Target, a bacterial ketosteroid isomerase-like protein: MSQQQNIAIAQRLLEGIGSGRSPEDIAALCATDLRFEIQGDAGVLPWIGHRVGRAALADFIREIRLRTESIAFEVEDIVTSDTRAAIIGALKTRIKATDKVIDCQFAIILTLADGLIARFQMLEDSFAVSKAAGIIPVATFER

Starting minibinder, 76 residues: NRFMLLVYQILFVLNSNPGPEAREFVRRQLRKIRRGAKDAESRRQAREAIRYLLSKLKKRGFSKKIIREVRRKARE

The predicted pose of the binder on its target:
């Protein structure tokens, strides 16, 4: 697939999320067997882990709209290859339940096949995420 | 259109009752559009991007007050 096509798909994803399209409409950009992964401490937030199916992206969008407030979402670059698009930037996101803020850099790595998103991977500071979610145990050193 | 990524960032952050940091973020992105619109072509692209932004805010049901404030800050 052309790099122009791949950057357009990344831009359509960002437009869908930003414009408030339904999670299902956004997920239609993906293959039905989408590989979805957001790395982190399992159980910290509903979207952390590995899932298969475009519903994983729809659920992720629904959950972030429900549970978070975006304070800043800076896209610094979109880099592409014949099969990939990487959205690179920084974000500040408030977790409504804890009123704490995730403030970190991120990359959203898309793998494209047949004009669809076949893999969605978001890399971010998983420690910052767990800390803002209020689930990091305080380490206790017995002395 | 070189300014559309900035519009998508604004649309993702802007809600009906933005806090001070979110408002400052939106102001910064609008400033980047303004600063980037230095020649006839980029000015046309900036106007198109702002028109799109305002259209989306209207579709999402933002108040006329918020829409006027965004338009004023964008000053195309």
């Amino acid at each position: 697939m052309s790099q122009q096509q791949n950057i357009a798909i990344a831009q359509r994803l960002l437009e869908g999320i930003g414009s408030g399209r339904s999670p299902e409409d956004i997920a239609a950009l993906c293959a039905t067997d989408l590989r979805f992964e957001i790395q982190g401490d399992a159980g910290v937030l509903p979207w952390i882990g590995h899932r298969v199916g475009r519903a994983a992206l729809a659920d992720f969008i629904r959950e972030i709209r429900l549970r978070t407030e975006s304070i800043a979402f800076e896209v610094e670059d979109i880099v592409t290859s014949d099969t990939r698009a990487a959205i690179i930037g920084a974000l500040k996101t408030r977790i409504k339940a804890t009123d704490k803020v995730i403030d970190c850099q991120f990359a959203i790595i898309l793998t494209l096949a047949d004009g669809l998103i076949a893999r969605f991977q978001m890399l971010e500071d998983s420690f910052a995420v767990s800390k803002a979610a209020g689930i990091i145990p305080v380490a206790t050193f017995e002395r | 259109n070189r300014f559309m990524l900035l519009v998508y960032q604004i649309l993702f952050v802007l809600n009906s009752n933005p806090g001070p940091e979110a408002r400052e973020f939106v102001r910064r992105q609008l400033r980047k559009i303004r600063r980037g619109a230095k020649d006839a072509e980029s000015r046309r692209q900036a106007r198109e991007a702002i028109r799109y932004l305002l259209s989306k805010l209207k579709k999402r049901g933002f108040s006329k007050k918020i829409i006027r404030e965004v338009r004023r800050k964008a000053r195309e």

The site spans a helical stretch of the target, Gln11 to Ser19, and neighbouring strand residues, chiefly Thr68 to Val75. The binder's first helix lays Leu5, Tyr8, Gln9, Leu11, Phe12 and Val13 across both, while its second helix meets the strand.

All structures here are modelled, and each effect on binding is a computed judgement of the predicted interface, not a measurement. Edits always refer to binder residues. Each variant is compared with the template, the best design so far.

Variant 1 combines p.Tyr8Gln, p.Phe12Tyr, p.Arg28Thr and p.Gln29Glu, for a large predicted loss. It cannot be placed reliably on the target. In the template, Tyr8 rests on target Leu14 and Glu15, and Phe12 on Ile17, Gly18, Ser70 and Phe73. Making both more polar may weaken this largely nonpolar contact.

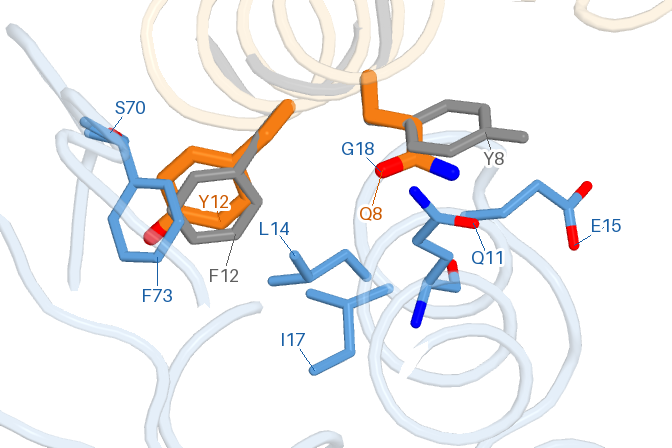
p.Phe12Tyr and p.Tyr8Gln, laid onto the template's pose near target Leu14, Ile17 and Phe73, with old side chains gray, new ones orange and target residues blue. Throughout, dashed lines are the polar contacts of just the one model drawn; the text goes by what most predictions agree on, which may be fewer bonds.

With p.Leu5Phe, p.Phe12Ser, p.Phe25Tyr and p.Gln29Leu, variant 2 is a far poorer predicted binder, again without a dependable pose. Serine cannot cover the surface Phe12 does, and the edits also alter Leu5, on target Val75, and Phe25, on Ala72 to Glu74.

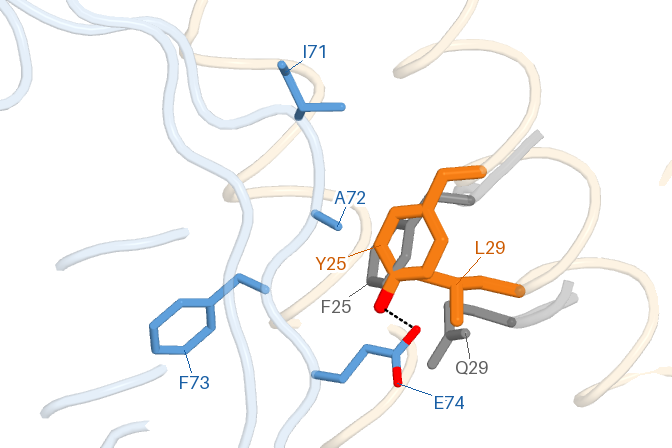
p.Phe25Tyr and p.Gln29Leu beside target Ile71 to Glu74.

Variant 3, carrying p.Tyr8Ser, p.Phe12Tyr, p.Phe25Gly and p.Arg60His, is inferior by the score. Ser8 loses target Leu14, Tyr12 loses Ile17, and Gly25 has no side chain to reach the strand. His60 drops arginine's hydrogen bond to the Gly18 backbone. Reduced hydrophobic packing is a plausible cause.

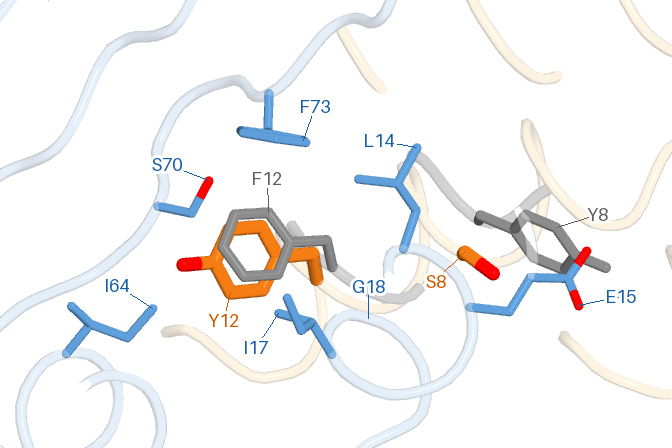
p.Phe12Tyr and p.Tyr8Ser with target Leu14, Glu15, Ile17 and Phe73.

Variant 4 brings p.Leu6Ile, p.Ser42Gly, p.Ile50Val and p.Arg60Asn, and is predicted to strengthen binding. The first three positions make no lasting target contact, and Asn60 trades the Gly18 hydrogen bond for a graze of Ser19. Binder Ser16 now packs against target Ser70, while Glu21 loses its salt bridge to target Lys92. These contacts do not clearly explain the gain. All four edits enter the template.

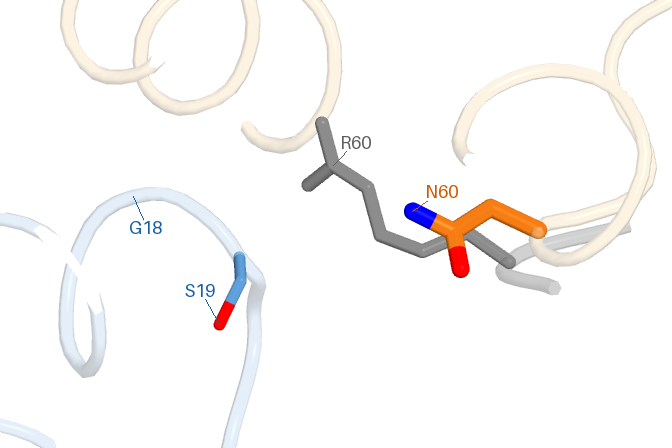
p.Arg60Asn near target Gly18 and Ser19.

In variant 5, p.Asn15Leu, p.Asn17Gly, p.Phe25Leu and p.Gln29Asp give a steep predicted loss. No trustworthy pose emerges. Leucine cannot reproduce Asn15's side-chain hydrogen bond to the target Gly18 backbone, and Asp29 replaces a hydrogen-bond partner of target Glu74 with a like charge. Either could contribute, as could losing the Phe25 ring.

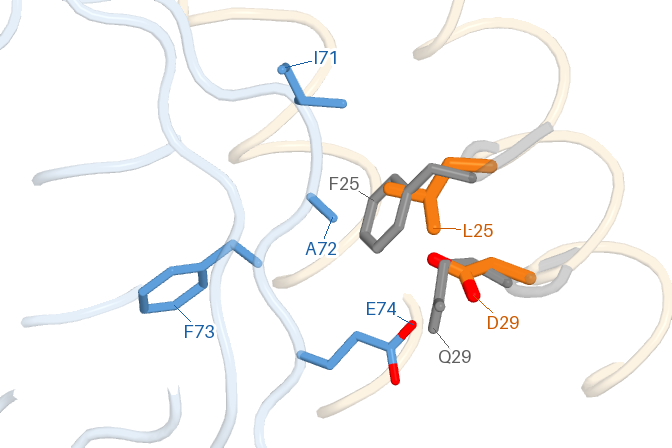
p.Phe25Leu and p.Gln29Asp alongside target Ile71 to Glu74.

The pair p.Gln9Asn and p.Ala22Leu makes variant 6 a poorer predicted binder. Asn9 keeps the hydrogen bond to the target Val75 backbone but no longer packs on that residue, perhaps because it is one carbon shorter. Leu22 loses alanine's faint contact with Ile71.

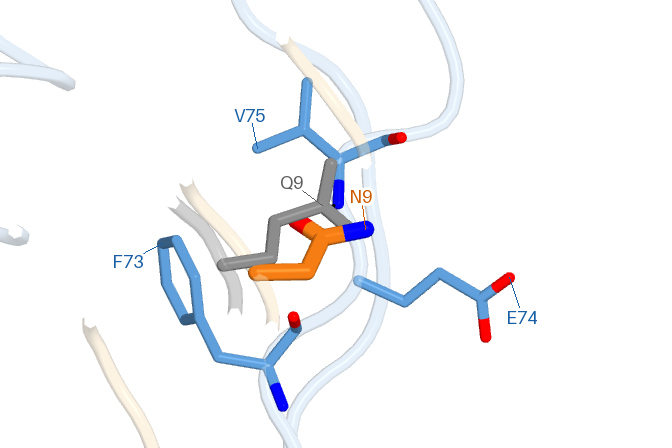
p.Gln9Asn against target Phe73, Glu74 and Val75.

Variant 7, with p.Asn17Leu and p.Ala22Ile, is far inferior by the score. Ile22 gains packing on target Glu69 and Ile71, but Leu17, in the loop after the first helix, loses asparagine's light contacts there. Binder Asn15 and Ser16 also lose their hydrogen bonds to the target backbone, suggesting that the end of this helix sits less well.

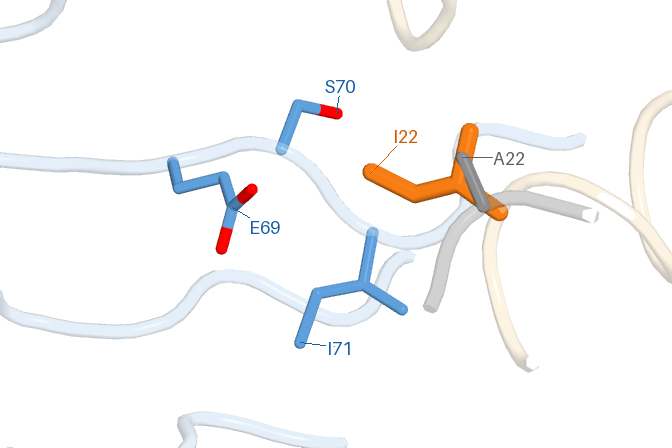
p.Ala22Ile next to target Glu69, Ser70 and Ile71.

Together, p.Leu5Pro, p.Gln9Glu, p.Phe12Gln and p.Glu21Arg are predicted to weaken binding sharply in variant 8. Gln12 retains only target Phe73, Glu9 stops packing on Val75, and Pro5 leaves Leu14 and may distort the helix. Arg21 removes a like-charge pairing with Glu69, but also the salt bridge to Arg94.

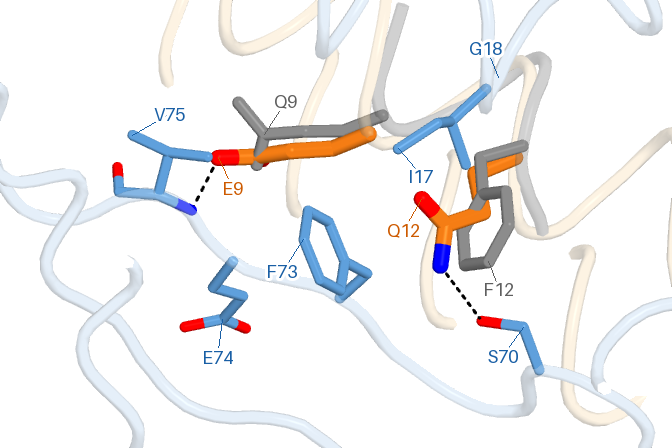
p.Phe12Gln and p.Gln9Glu with target Ile17, Gly18 and Phe73 to Val75.

Variant 9 has p.Leu5Ile, p.Tyr8Trp, p.Phe12Ala and p.Val13Ile, and shows a large predicted loss. Ile5 moves from target Leu14 to Val75, Trp8 adds Gln11, and Ile13 keeps valine's partners. Ala12 gives up all of phenylalanine's packing, leaving a backbone hydrogen bond with Gly18. Extra bulk nearby apparently cannot replace the ring.

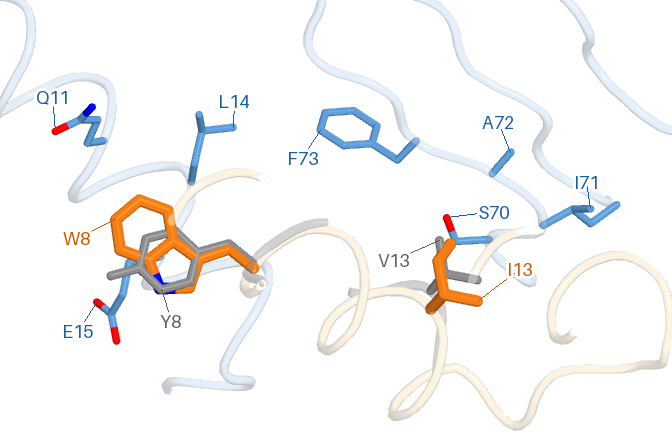
p.Val13Ile and p.Tyr8Trp near target Gln11, Leu14, Glu15 and Ser70 to Phe73.

For variant 10, p.Tyr8Ala, p.Phe12Leu, p.Asn17Thr and p.Phe25Leu yield a much poorer predicted binder. Its placement is uncertain. Three aromatic side chains go at once, and although the replacements are nonpolar, they probably cover too little of the target.

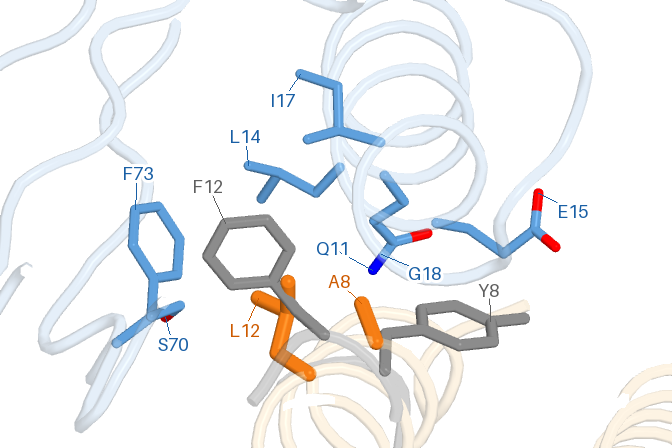
p.Phe12Leu and p.Tyr8Ala by target Leu14, Glu15, Ile17 and Phe73.

Variant 11, made of p.Asn1Ser and p.Val7Ala, is superior by the score. Neither position holds a target contact before or after, so the effect is presumably indirect. Binder Asn17 gains a hydrogen bond to the target Ser70 backbone and Tyr52 gains one to Glu15, while Leu5 leaves Leu14 and Val13 leaves Ile71. Both edits join the template.

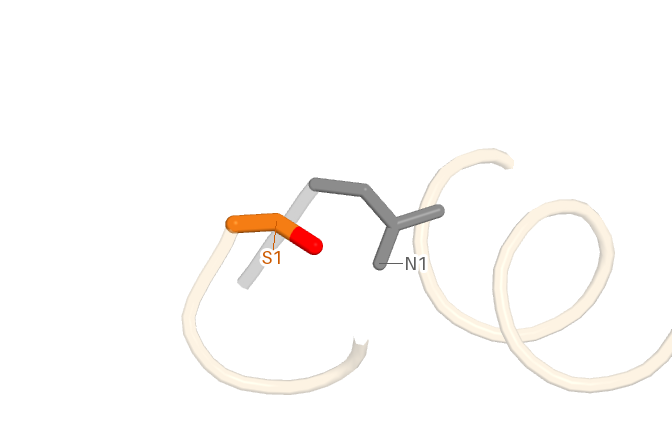
p.Asn1Ser, with no target residue close enough to draw.

In variant 12, p.Gln9Asn and p.Asn17Asp produce a heavy predicted loss. Asn9 again keeps its hydrogen bond to target Val75 without the packing. Asp17 loses the Ser70 bond and only brushes Glu69. Unlike asparagine, aspartate has no side-chain hydrogen-bond donor, and its charge probably suits this acidic neighbour poorly.

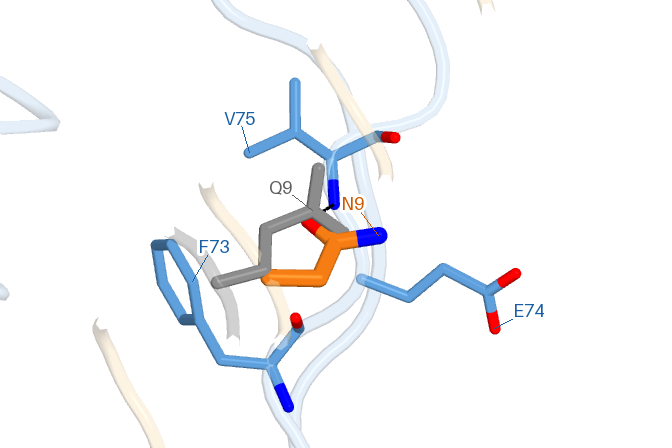
p.Gln9Asn beside target Phe73 to Val75.

Variant 13 introduces p.Gln9Ile, p.Phe25Val, p.Gln29His and p.Asn60Ser, and is greatly inferior by the score. No reliable pose is found. Positions 29 and 60 have only marginal contacts in the template, so the likelier causes are losing the Gln9 amide and the Phe25 ring, both of which engage the target strand.

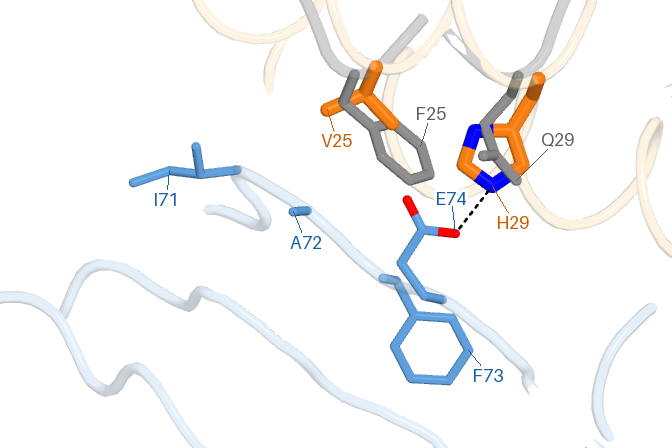
p.Phe25Val and p.Gln29His near target Ile71 to Glu74.

With p.Phe12Ile, p.Val13Thr, p.Ser16Asn and p.Phe25Val, variant 14 is predicted to weaken binding considerably. Ile12 reaches target Leu14 but loses Ile17 and Ser70. Thr13 and Val25 merely skim the strand, and Asn16 lacks serine's hydrogen bond to the Ser70 backbone. The hold on the strand seems to loosen throughout.

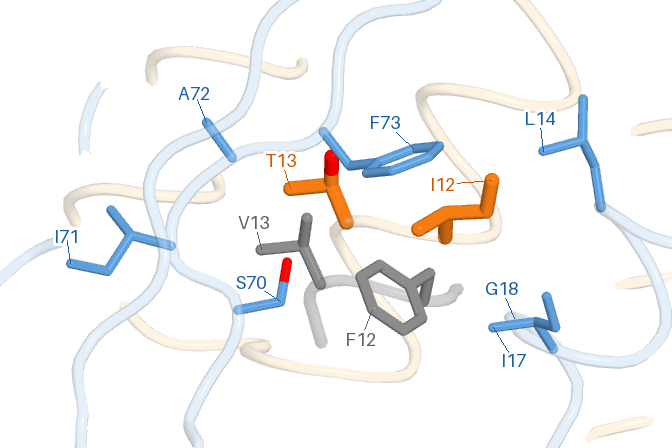
p.Phe12Ile and p.Val13Thr with target Leu14, Ile17 and Ser70 to Phe73.

Variant 15 pairs p.Asn17Leu with p.Tyr52Thr and is a much poorer predicted binder. Leu17 has no polar group to bond with the target Ser70 backbone, and Thr52, on the third helix, is probably too short to reach Glu15. Both hydrogen bonds disappear, along with that from binder Asn15 to Gly18.

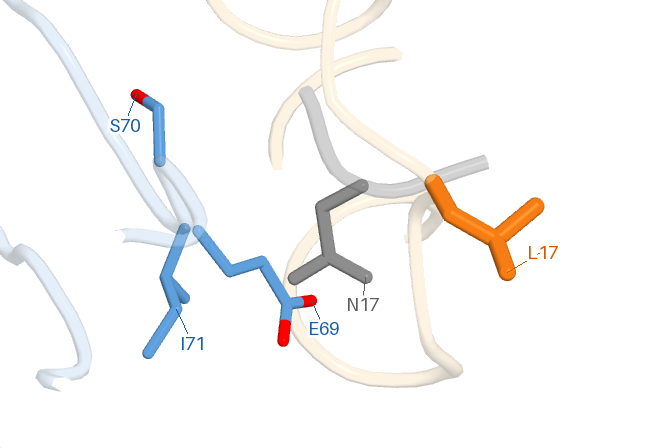
p.Asn17Leu beside target Glu69 to Ile71.

A large predicted loss follows p.Phe12Asn and p.Asn15Ser in variant 16. Asn12 forms a hydrogen bond to target Ser70 but abandons the ring's packing, and Ser15 loses the bond to Gly18. One new polar contact seems a poor exchange for covering Ile17 and Phe73.

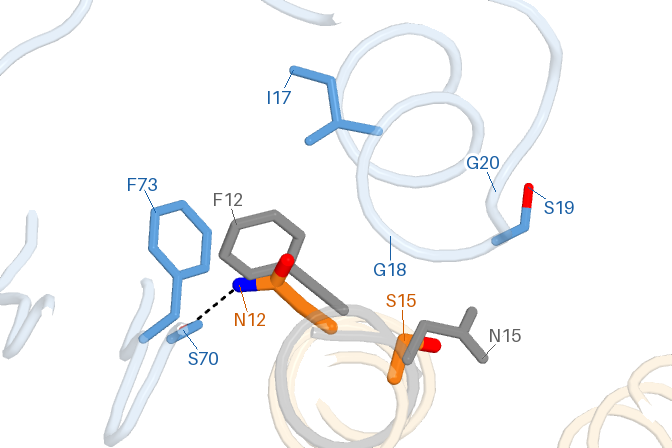
p.Phe12Asn and p.Asn15Ser near target Ile17 to Gly20, Ser70 and Phe73.

Variant 17 carries p.Leu5Ala, p.Gln9Trp, p.Phe25Tyr and p.Tyr52Phe, and is far inferior by the score. Tyr25 keeps its packing and adds a hydrogen bond to the target Phe73 backbone. However, Ala5 and Trp9 both leave Val75, with Trp9 turning up against Leu14, Ile17, Gly18 and Phe73, which suggests a shifted fit. Phe52 lacks the hydroxyl that bonded to Glu15.

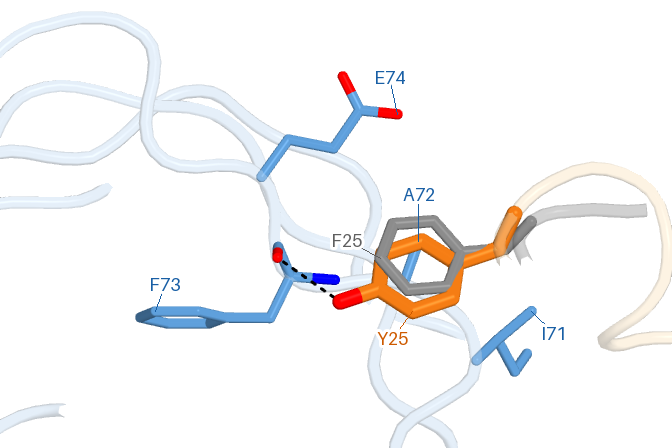
p.Phe25Tyr against target Ile71 to Glu74.

In variant 18, p.Leu5Phe, p.Tyr8Trp, p.Phe25His and p.Arg28Tyr are predicted to weaken binding substantially. Phe5 swaps target Val75 for Gln11, Leu14 and Ile78, Trp8 adds Gln11, and Tyr28 bonds to Glu74. His25 bonds to the Phe73 backbone but packs only on Ala72. Binder Val13 and Asn17 lose strand contacts, so the new ones may come at the expense of the original fit.

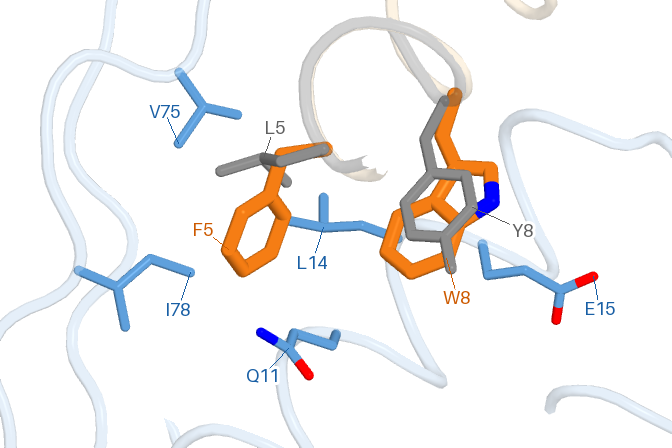
p.Tyr8Trp and p.Leu5Phe with target Gln11, Leu14, Glu15, Val75 and Ile78.

Variant 19, with p.Leu11Gly, p.Ser16Gln, p.Glu21Asp and p.Arg28His, is a poorer predicted binder. The longer Gln16 bonds to the backbone of target Ile64 instead of Ser70. Asp21 keeps the Arg94 salt bridge but loses Ile71. Positions 11 and 28 had little contact to lose, though glycine may destabilise the helix.

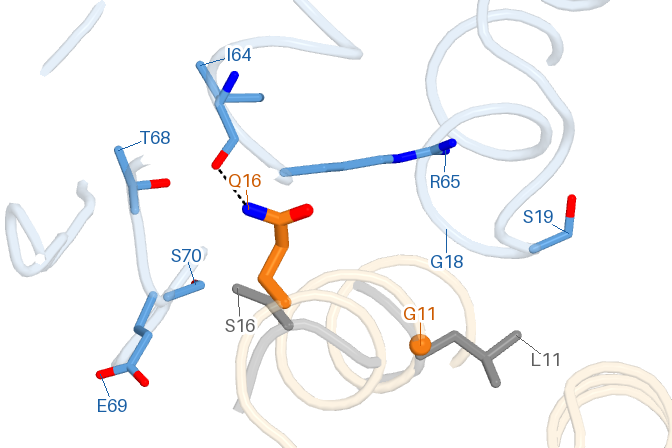
p.Ser16Gln and p.Leu11Gly near target Gly18, Ser19, Ile64, Arg65 and Ser70.

The best design is variant 11, a better predicted binder than the start, with a confidently modelled interface. It carries p.Asn1Ser, p.Leu6Ile, p.Val7Ala, p.Ser42Gly, p.Ile50Val and p.Arg60Asn.

Final sequence: SRFMLIAYQILFVLNSNPGPEAREFVRRQLRKIRRGAKDAEGRRQAREAVRYLLSKLKKNGFSKKIIREVRRKARE

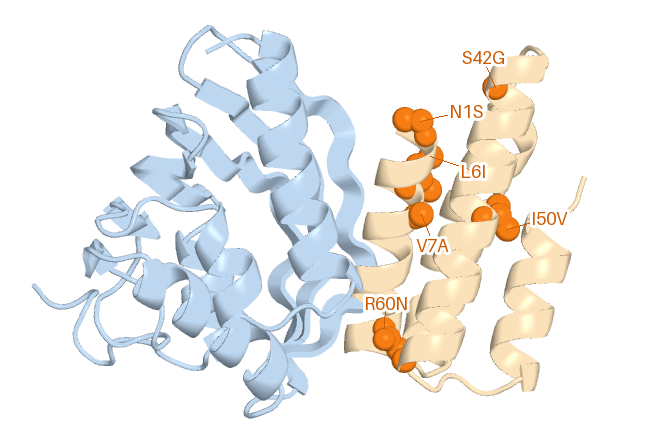
The final complex, target pale blue and binder pale orange, with side chains that differ from the start as orange spheres.

Because edits always come in groups, no single residue's contribution is isolated. Still, the predictions favor an aromatic core: binder Phe12 over target Ile17, Gly18, Ser70 and Phe73, Phe25 along Ala72 to Glu74, and Tyr8 on Leu14 and Glu15. Every variant replacing one of these is predicted to bind less well. The aliphatic Leu5 and Val13 complete the packing on the strand.

Around that core, the predictions favor neutral polar side chains of the right length. Binder Gln9 bonds to the target backbone at Val75, Asn15 at Gly18, and Ser16 and Asn17 at Ser70. Tyr52 offers its hydroxyl to target Glu15, and Glu21 pairs with Arg94.

They disfavor shrinking the core rings or making them more polar, adding bulk at positions 5, 8 or 9, and putting leucine or aspartate at position 17. The predicted gains come from modest edits at the edge of the interface or away from it, with the core left intact.